Student: The target is a VRR-NUC domain, with this sequence: MLEKYEKDFDENEFMLSFMERKQISTKKQALAELRKLIKKEGYYQTKIKEALKKRYPDAFVAKISQGAYSQAGIPDVMFIKDGHYFGFEVKRPVVGIRSKLQEETARMIQAAGGTAAFVCWPEEAIREVEEYEKSQR

The starting binder is a nanobody, with this sequence: EVQLVESGGGLVQPGGSLTLSCAASGFTFSAHIMAWYRQAPGKKRELVAAILSGGDTYYMDSVKGRFTISRDNAKNSVYLQMNSLRAEDTAVYYCARRQIPPVLTASWGQGTLVTVSS

Computed backbone of the complex, before any changes:
Amino acid sequence: MLEKYEKDFDENEFMLSFMERKQISTKKQALAELRKLIKKEGYYQTKIKEALKKRYPDAFVAKISQGAYSQAGIPDVMFIKDGHYFGFEVKRPVVGIRSKLQEETARMIQAAGGTAAFVCWPEEAIREVEEYEKSQR
Amino acid sequence: EVQLVESGGGLVQPGGSLTLSCAASGFTFSAHIMAWYRQAPGKKRELVAAILSGGDTYYMDSVKGRFTISRDNAKNSVYLQMNSLRAEDTAVYYCARRQIPPVLTASWGQGTLVTVSS
């Protein structure tokens, strides 16, 4: 479920259709069921990392593991191209939640001159890189 | 038989307001998700707003804060209050009953035209 990017994805139609098919009467209950069926965050992180490596073979790409002494809220995927940092915080489609700490960290990265974005899909991450490169022209 | 009858469409200037109404009959209205769709010429039909039997609402992003869906189960009616109308809101608006499994077919009204122009 939700394993591939869909350009014209309508989250409301998806949610309503799911609730109808499963006979679920509230969004809260529907989200709880979807959390069981949608792939875990690691699936999307791997897809994004692999797509960035394939699209930009000379760039640096790494998944970030946070230990006990790491600064909290650091984006899951580090991407460096032409000396510019991109931090991609990866979220599960439909069910992913942005924490206040993650949002604050993203603002701090942007204030320092980097790019920070919340993404679910390789296509979104690639679009961020492309939009940044257009802005440098 | 299921009947959905839209009304309230018309010509309005940008920034104006309209209220659409949909009178429903032939089914247990309070048990169904009700929705408004719209279709502009040459465009696909799109979900504008939905209201669940329990009252929870959903809106497409471009209409959030401008449109309000509501229902009156005693009158078997669903409404769409449209404020701050824009030219891109021009479309035929359709009232719809969403399906309840195992029935997989939605029911549609005939539509009411909303035109937003100077």
């Amino acid at each position: 479920m939700l394993e591939k990017y869909e350009k014209d994805f309508d989250e409301n139609e998806f949610m309503l259709s799911f609730m109808e098919r499963k006979q679920i009467s509230t969004k809260k209950q529907a989200l709880a069921e979807l959390r069981k069926l949608i792939k875990k965050e690691g699936y999307y992180q791997t897809k994004i990392k692999e797509a960035l490596k394939k699209r930009y073979p000379d760039a640096f790409v790494a998944k970030i593991s946070q230990g006990a002494y790491s600064q909290a809220g650091i984006p899951d995927v580090m991407f460096i191209k032409d000396g510019h940092y991109f931090g991609f915080e990866v979220k599960r489609p439909v069910v992913g939640i942005r924490s206040k700490l993650q949002e604050e960290t993203a603002r701090m990265i942007q204030a320092a001159g980097g790019t920070a974005a919340f993404v679910c899909w390789p296509e979104e991450a690639i679009r961020e890189v492309e939009e940044y490169e257009k802005s440098q022209r | 038989e299921v009947q959905l009858v839209e009304s309230g469409g018309g010509l309005v200037q940008p920034g104006g307001s309209l209220t659409l109404s949909c009178a429903a009959s032939g089914f247990t209205f309070s048990a169904h998700i009700m929705a408004w769709y719209r279709q502009a010429p040459g465009k696909k039909r799109e979900l504008v707003a939905a209201i669940l039997s329990g009252g929870d609402t959903y809106y497409m992003d471009s209409v959030k804060g401008r449109f309000t869906i509501s229902r009156d189960n005693a009158k078997n009616s669903v409404y769409l209050q449209m404020n701050s109308l824009r030219a891109e809101d021009t479309a035929v608006y359709y009232c719809a009953r969403r399906q309840i499994p195992p029935v997989l077919t939605a029911s549609w009204g005939q539509g009411t035209l909303v035109t937003v122009s100077s």

Where do they meet?

Tutor: The site is mostly helical: target E11, N12, E13, M15, L16, S17, M19, E20 and K27, with I24 and S25 in a loop. At the start, binder I33 lies against target E20, binder Y37 hydrogen-bonds to target E13, and binder L47, A50, Y58 and R98 cover much of the helical surface. Numbering is sequential along each chain, not by an antibody scheme. All structures and outcomes here are predictions, and real binding may differ.

Student: The first trial is R98K, in the binder's CDR3. How does it fare?

Tutor: It is a predicted loss. R98 forms salt bridges with target E13 and E20, hydrogen-bonds to S17 and rests against L16. With lysine, the binder cannot be placed reliably. Lysine keeps the charge, so arginine's broad, branched tip probably matters too.

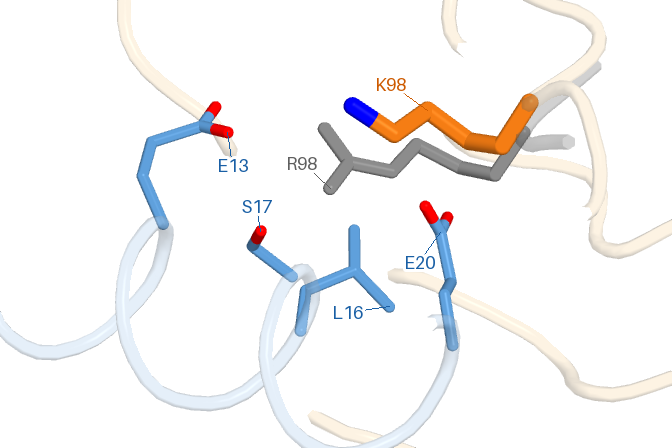
Binder R98K, with the old side chain gray, the new one orange, and target E13, L16, S17 and E20 blue. Here and below, any dashes link polar atoms that lie close in one sampled model; some don't hold up in repeat predictions, and the text doesn't count them.

Student: What about D56I, in CDR2?

Tutor: It is computed to be about neutral, so the start remains the running best. D56 has no steady partner, while isoleucine leans on target S25. Other contacts shift both ways: binder L52 and S53 pick up target E20, for example, while binder Y59 loses its backbone hydrogen bond to target N12. These exchanges may cancel out.

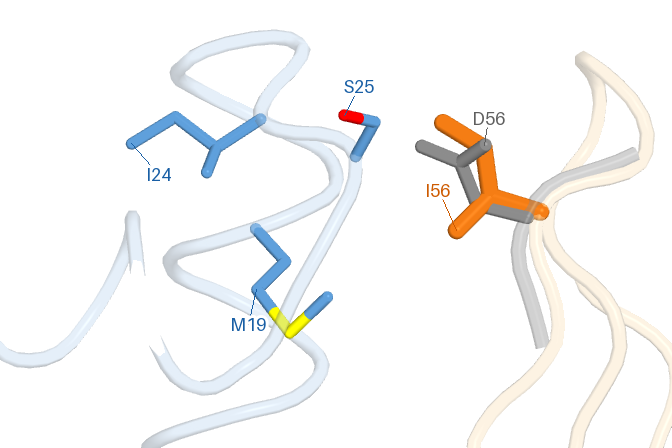
D56I near target M19, I24 and S25, with the old binder laid onto the new pose.

Student: And L52R, in the same loop?

Tutor: That is computed to be unfavorable. L52 only grazes target L16, M19 and S25, and the arginine variant has no dependable placement. A long, charged side chain may be a poor match for this largely nonpolar patch.

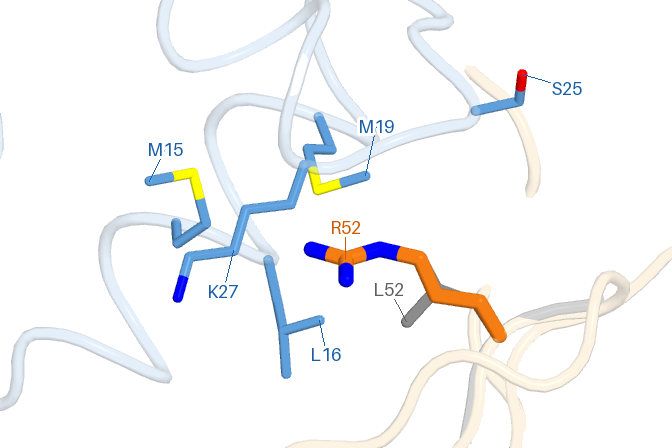
L52R laid onto the earlier design's pose, near target M15, L16, M19, S25 and K27.

Student: What does I33T do in CDR1?

Tutor: It brings a large predicted gain and becomes the running best. Isoleucine presses against target E20, whereas threonine just brushes it. No new contact explains the gain, though a smaller, polar side chain may be easier to accommodate beside a carboxylate.

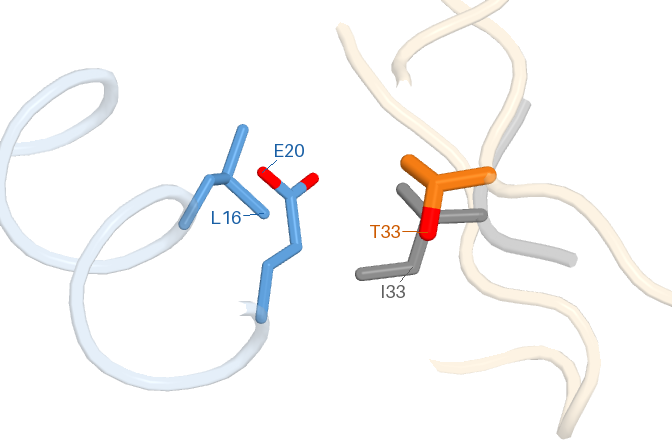
I33T beside target L16 and E20.

Student: How about S53P and D56G together, in CDR2?

Tutor: The pair is computed to be favorable and joins T33 in the running best. Position 53 has no steady target contact either way. D56 skims target T26 and K27, and glycine skims S25. Elsewhere, binder T33 now sits against target E20 and hydrogen-bonds to it, and binder L47 trades target E13 for L16, while binder Y58 and Y59 lose contacts with target L16 and N12, respectively. Proline restricts the backbone and glycine permits unusual turns, so the loop may settle differently, but neither mutation can be credited alone.

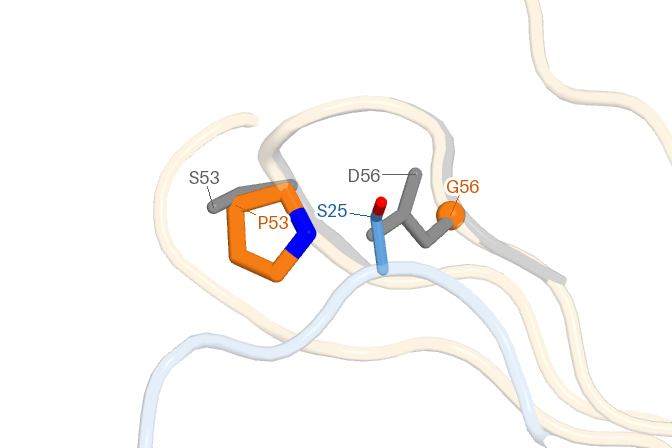
S53P and D56G with target S25, the old binder laid onto the new pose.

Student: What happens with R98K on this background?

Tutor: Again there is a predicted loss. Lysine keeps the salt bridge to target E13 and the contact with L16, but gives up E20 and S17. This suggests that its single amino group cannot span the partners that arginine reaches.

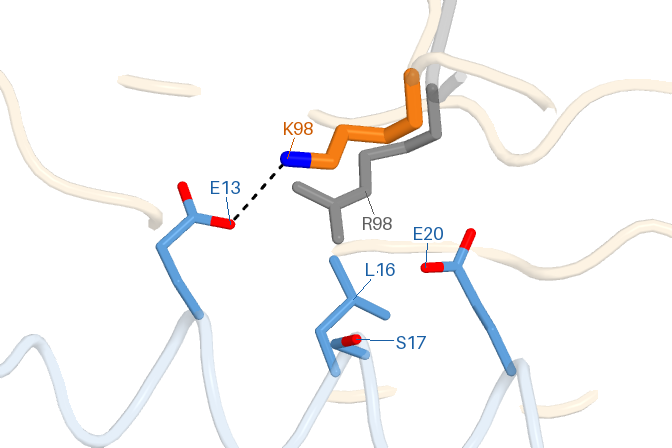
R98K among target E13, L16, S17 and E20.

Student: And G56Q combined with R98L?

Tutor: That is computed to be strongly unfavorable. Glutamine lies against target S25 and hydrogen-bonds to its backbone. Leucine, though, loses the links to target E13, E20 and S17 and hardly reaches L16. Some contacts appear elsewhere, while others go, including the backbone hydrogen bond between binder T57 and target S25. Removing arginine probably contributes, but the trial does not separate the mutations.

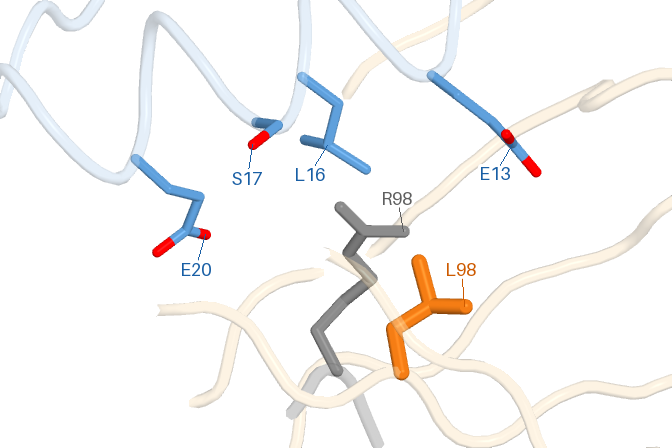
R98L with target E13, L16, S17 and E20.

Student: What does T33I do?

Tutor: Restoring isoleucine gives a large predicted loss. It still touches target E20 but has no hydroxyl to hydrogen-bond with it. Binder L52 also leaves target M19 and E20, and binder T57 loses its backbone bond, so position 33 seems to affect how CDR2 sits.

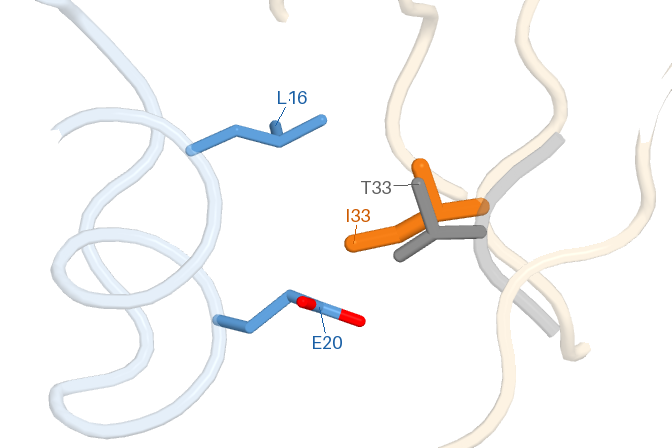
T33I next to target L16 and E20.

Student: Suppose T33H comes with A50W, in CDR2?

Tutor: Together they are computed to be strongly unfavorable. In the running best, T33 bonds to target E20 and A50 nestles against target L16. The variant yields no trustworthy arrangement of the complex. Both replacements are bulkier, so crowding is plausible, though either could be responsible.

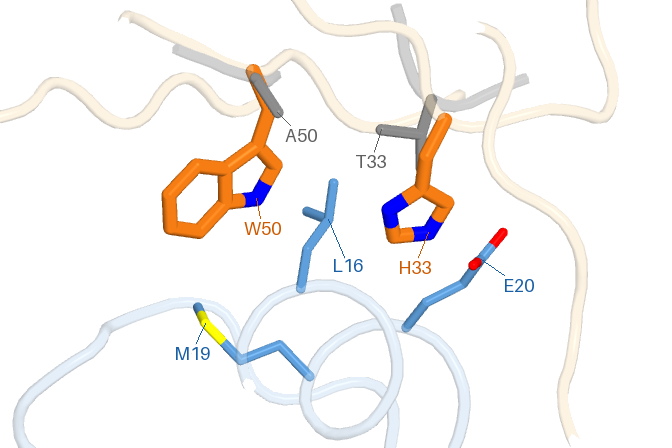
T33H and A50W with target L16, M19 and E20.

Student: How does Y58I, in CDR2, turn out?

Tutor: As a large predicted loss. Tyrosine hydrogen-bonds to target N12 and lies across N12, M15, M19 and K27. Isoleucine touches target M15, L16 and M19 but misses N12 and K27. The salt bridge from binder D61 to target K27 also disappears, as does the T57 backbone bond. Nonpolar contact alone apparently cannot replace the ring and its hydroxyl.

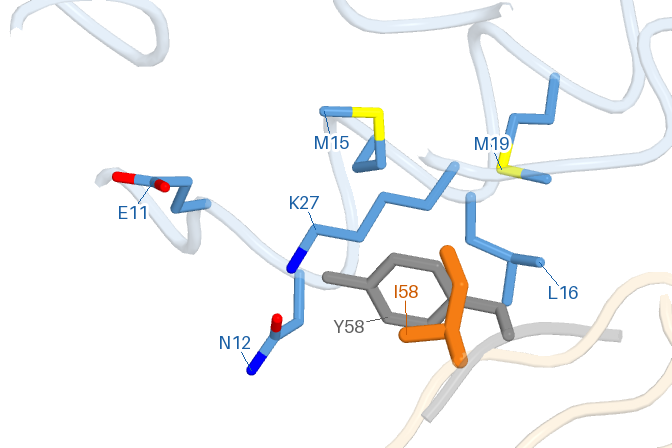
Y58I with target E11, N12, M15, L16, M19 and K27.

Student: What about R98Y?

Tutor: It is computed to be unfavorable. Tyrosine rests on target L16 and E20 and hydrogen-bonds to the backbone of S17, but cannot form arginine's salt bridges. Binder I100 gains contact with target E20 and R21, while binder T33 and L52 lose packing. A neutral ring seems less suited to this acidic spot.

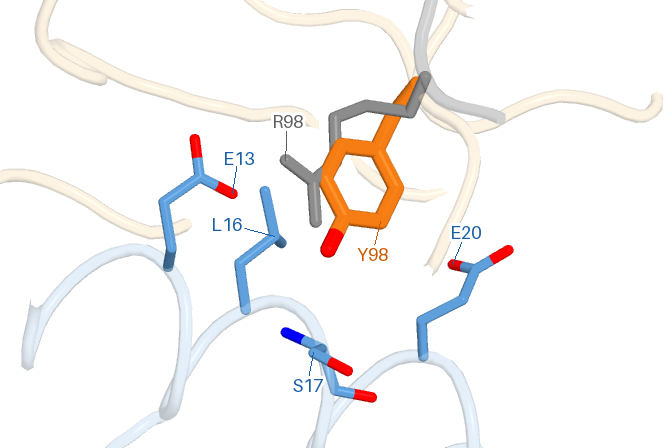
R98Y beside target E13, L16, S17 and E20.

Student: And A50Y?

Tutor: A large predicted loss follows. Alanine's methyl group meets target L16, and with tyrosine the binder's placement becomes uncertain. Since this mutation comes alone, it suggests more directly that position 50 lacks room for a ring.

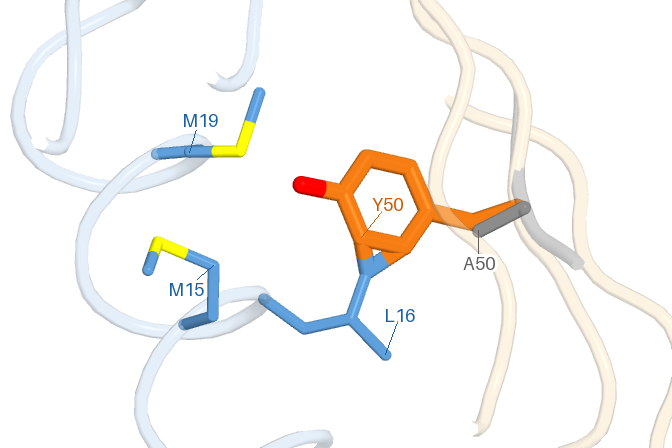
A50Y with target M15, L16 and M19.

Student: What comes of L52F with V103A, in CDR3?

Tutor: The combination is a predicted loss. Binder L52 sits against target M19 and E20. Phenylalanine keeps those and adds L16 and S25, but the binder's T57 backbone bond is lost. Position 103 has no steady target contact before or after. The ring may displace CDR2, or alanine may alter CDR3 indirectly, and the trial cannot tell which.

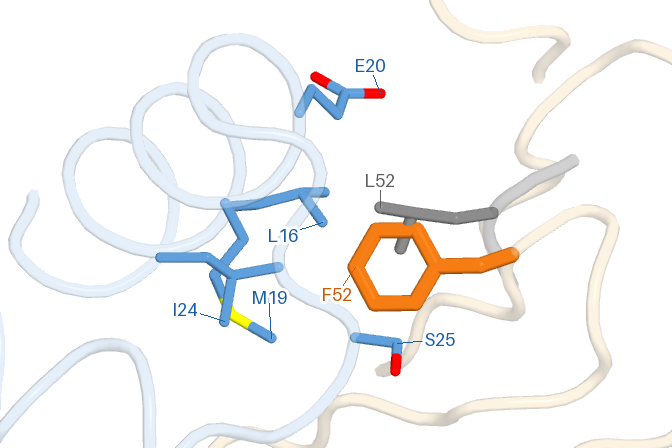
L52F among target L16, M19, E20, I24 and S25.

Student: And L52P?

Tutor: It is computed to be strongly unfavorable. Leucine's contacts with target M19 and E20 vanish, proline makes no lasting ones, and binder T57 again parts from target S25. Proline probably both shortens the reach and distorts the backbone here.

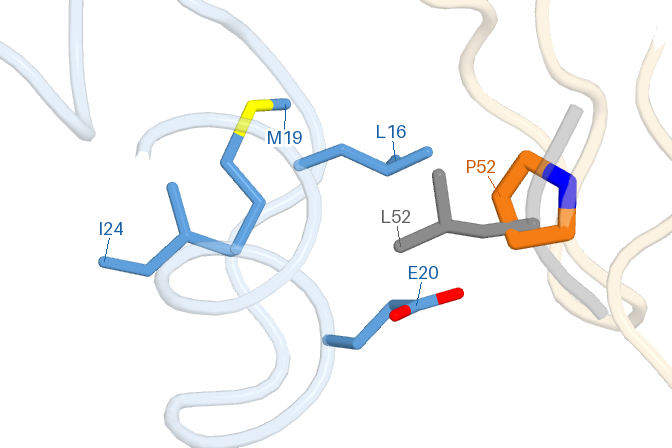
L52P with target L16, M19, E20 and I24.

Student: How does Y58N fare?

Tutor: It gives a large predicted loss. Of tyrosine's target partners, asparagine retains only M19, and the binder's T57 backbone bond goes too. Asparagine can form hydrogen bonds, but it is probably too short to reach target N12 or cover the same surface.

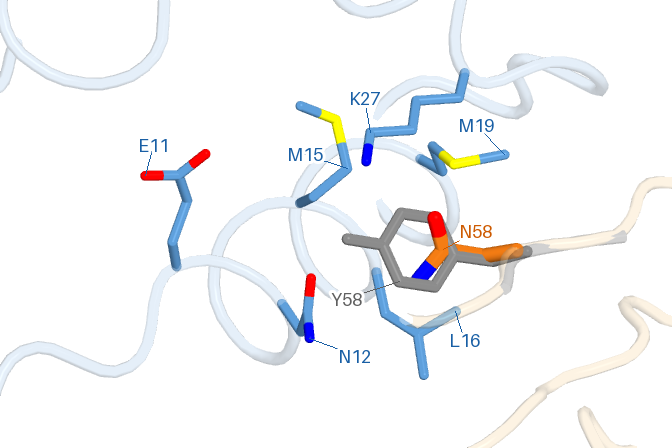
Y58N near target E11, N12, M15, L16, M19 and K27.

Student: Which design is best overall?

Tutor: The one carrying I33T, S53P and D56G, a large predicted gain over the start, with a confidently modelled interface. Its sequence is: EVQLVESGGGLVQPGGSLTLSCAASGFTFSAHTMAWYRQAPGKKRELVAAILPGGGTYYMDSVKGRFTISRDNAKNSVYLQMNSLRAEDTAVYYCARRQIPPVLTASWGQGTLVTVSS

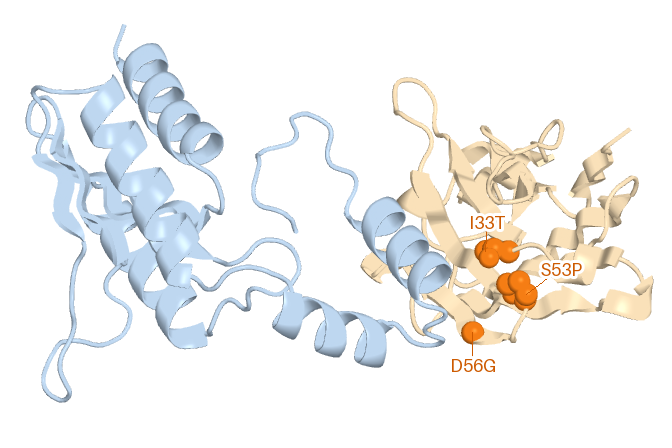
The whole final complex, with the target pale blue, the binder pale orange, and side chains that differ from the start as orange spheres.

Student: So what does this target want from a binder?

Tutor: The predictions favor polar partners for its acidic residues: arginine at binder position 98 to bridge target E13 and E20, and a small hydrogen-bonding threonine at 33 beside E20. Around target L16 and M19, they favor modest nonpolar side chains, alanine at 50 and leucine at 52. Tyrosine at 58 supplies both a broad ring and a hydrogen bond to target N12, and proline at 53 with glycine at 56 is favored as a pair.

Binder Y37, L47 and D61 add framework contacts, and T57 pairs with the backbone of target S25, a bond missing from many unfavorable variants. None of those binder positions is mutated here, so their preferences remain open.

The predictions argue against replacing R98, even with lysine, and against isoleucine at 33, a bulky ring at 50, arginine or proline at 52, and shorter side chains at 58.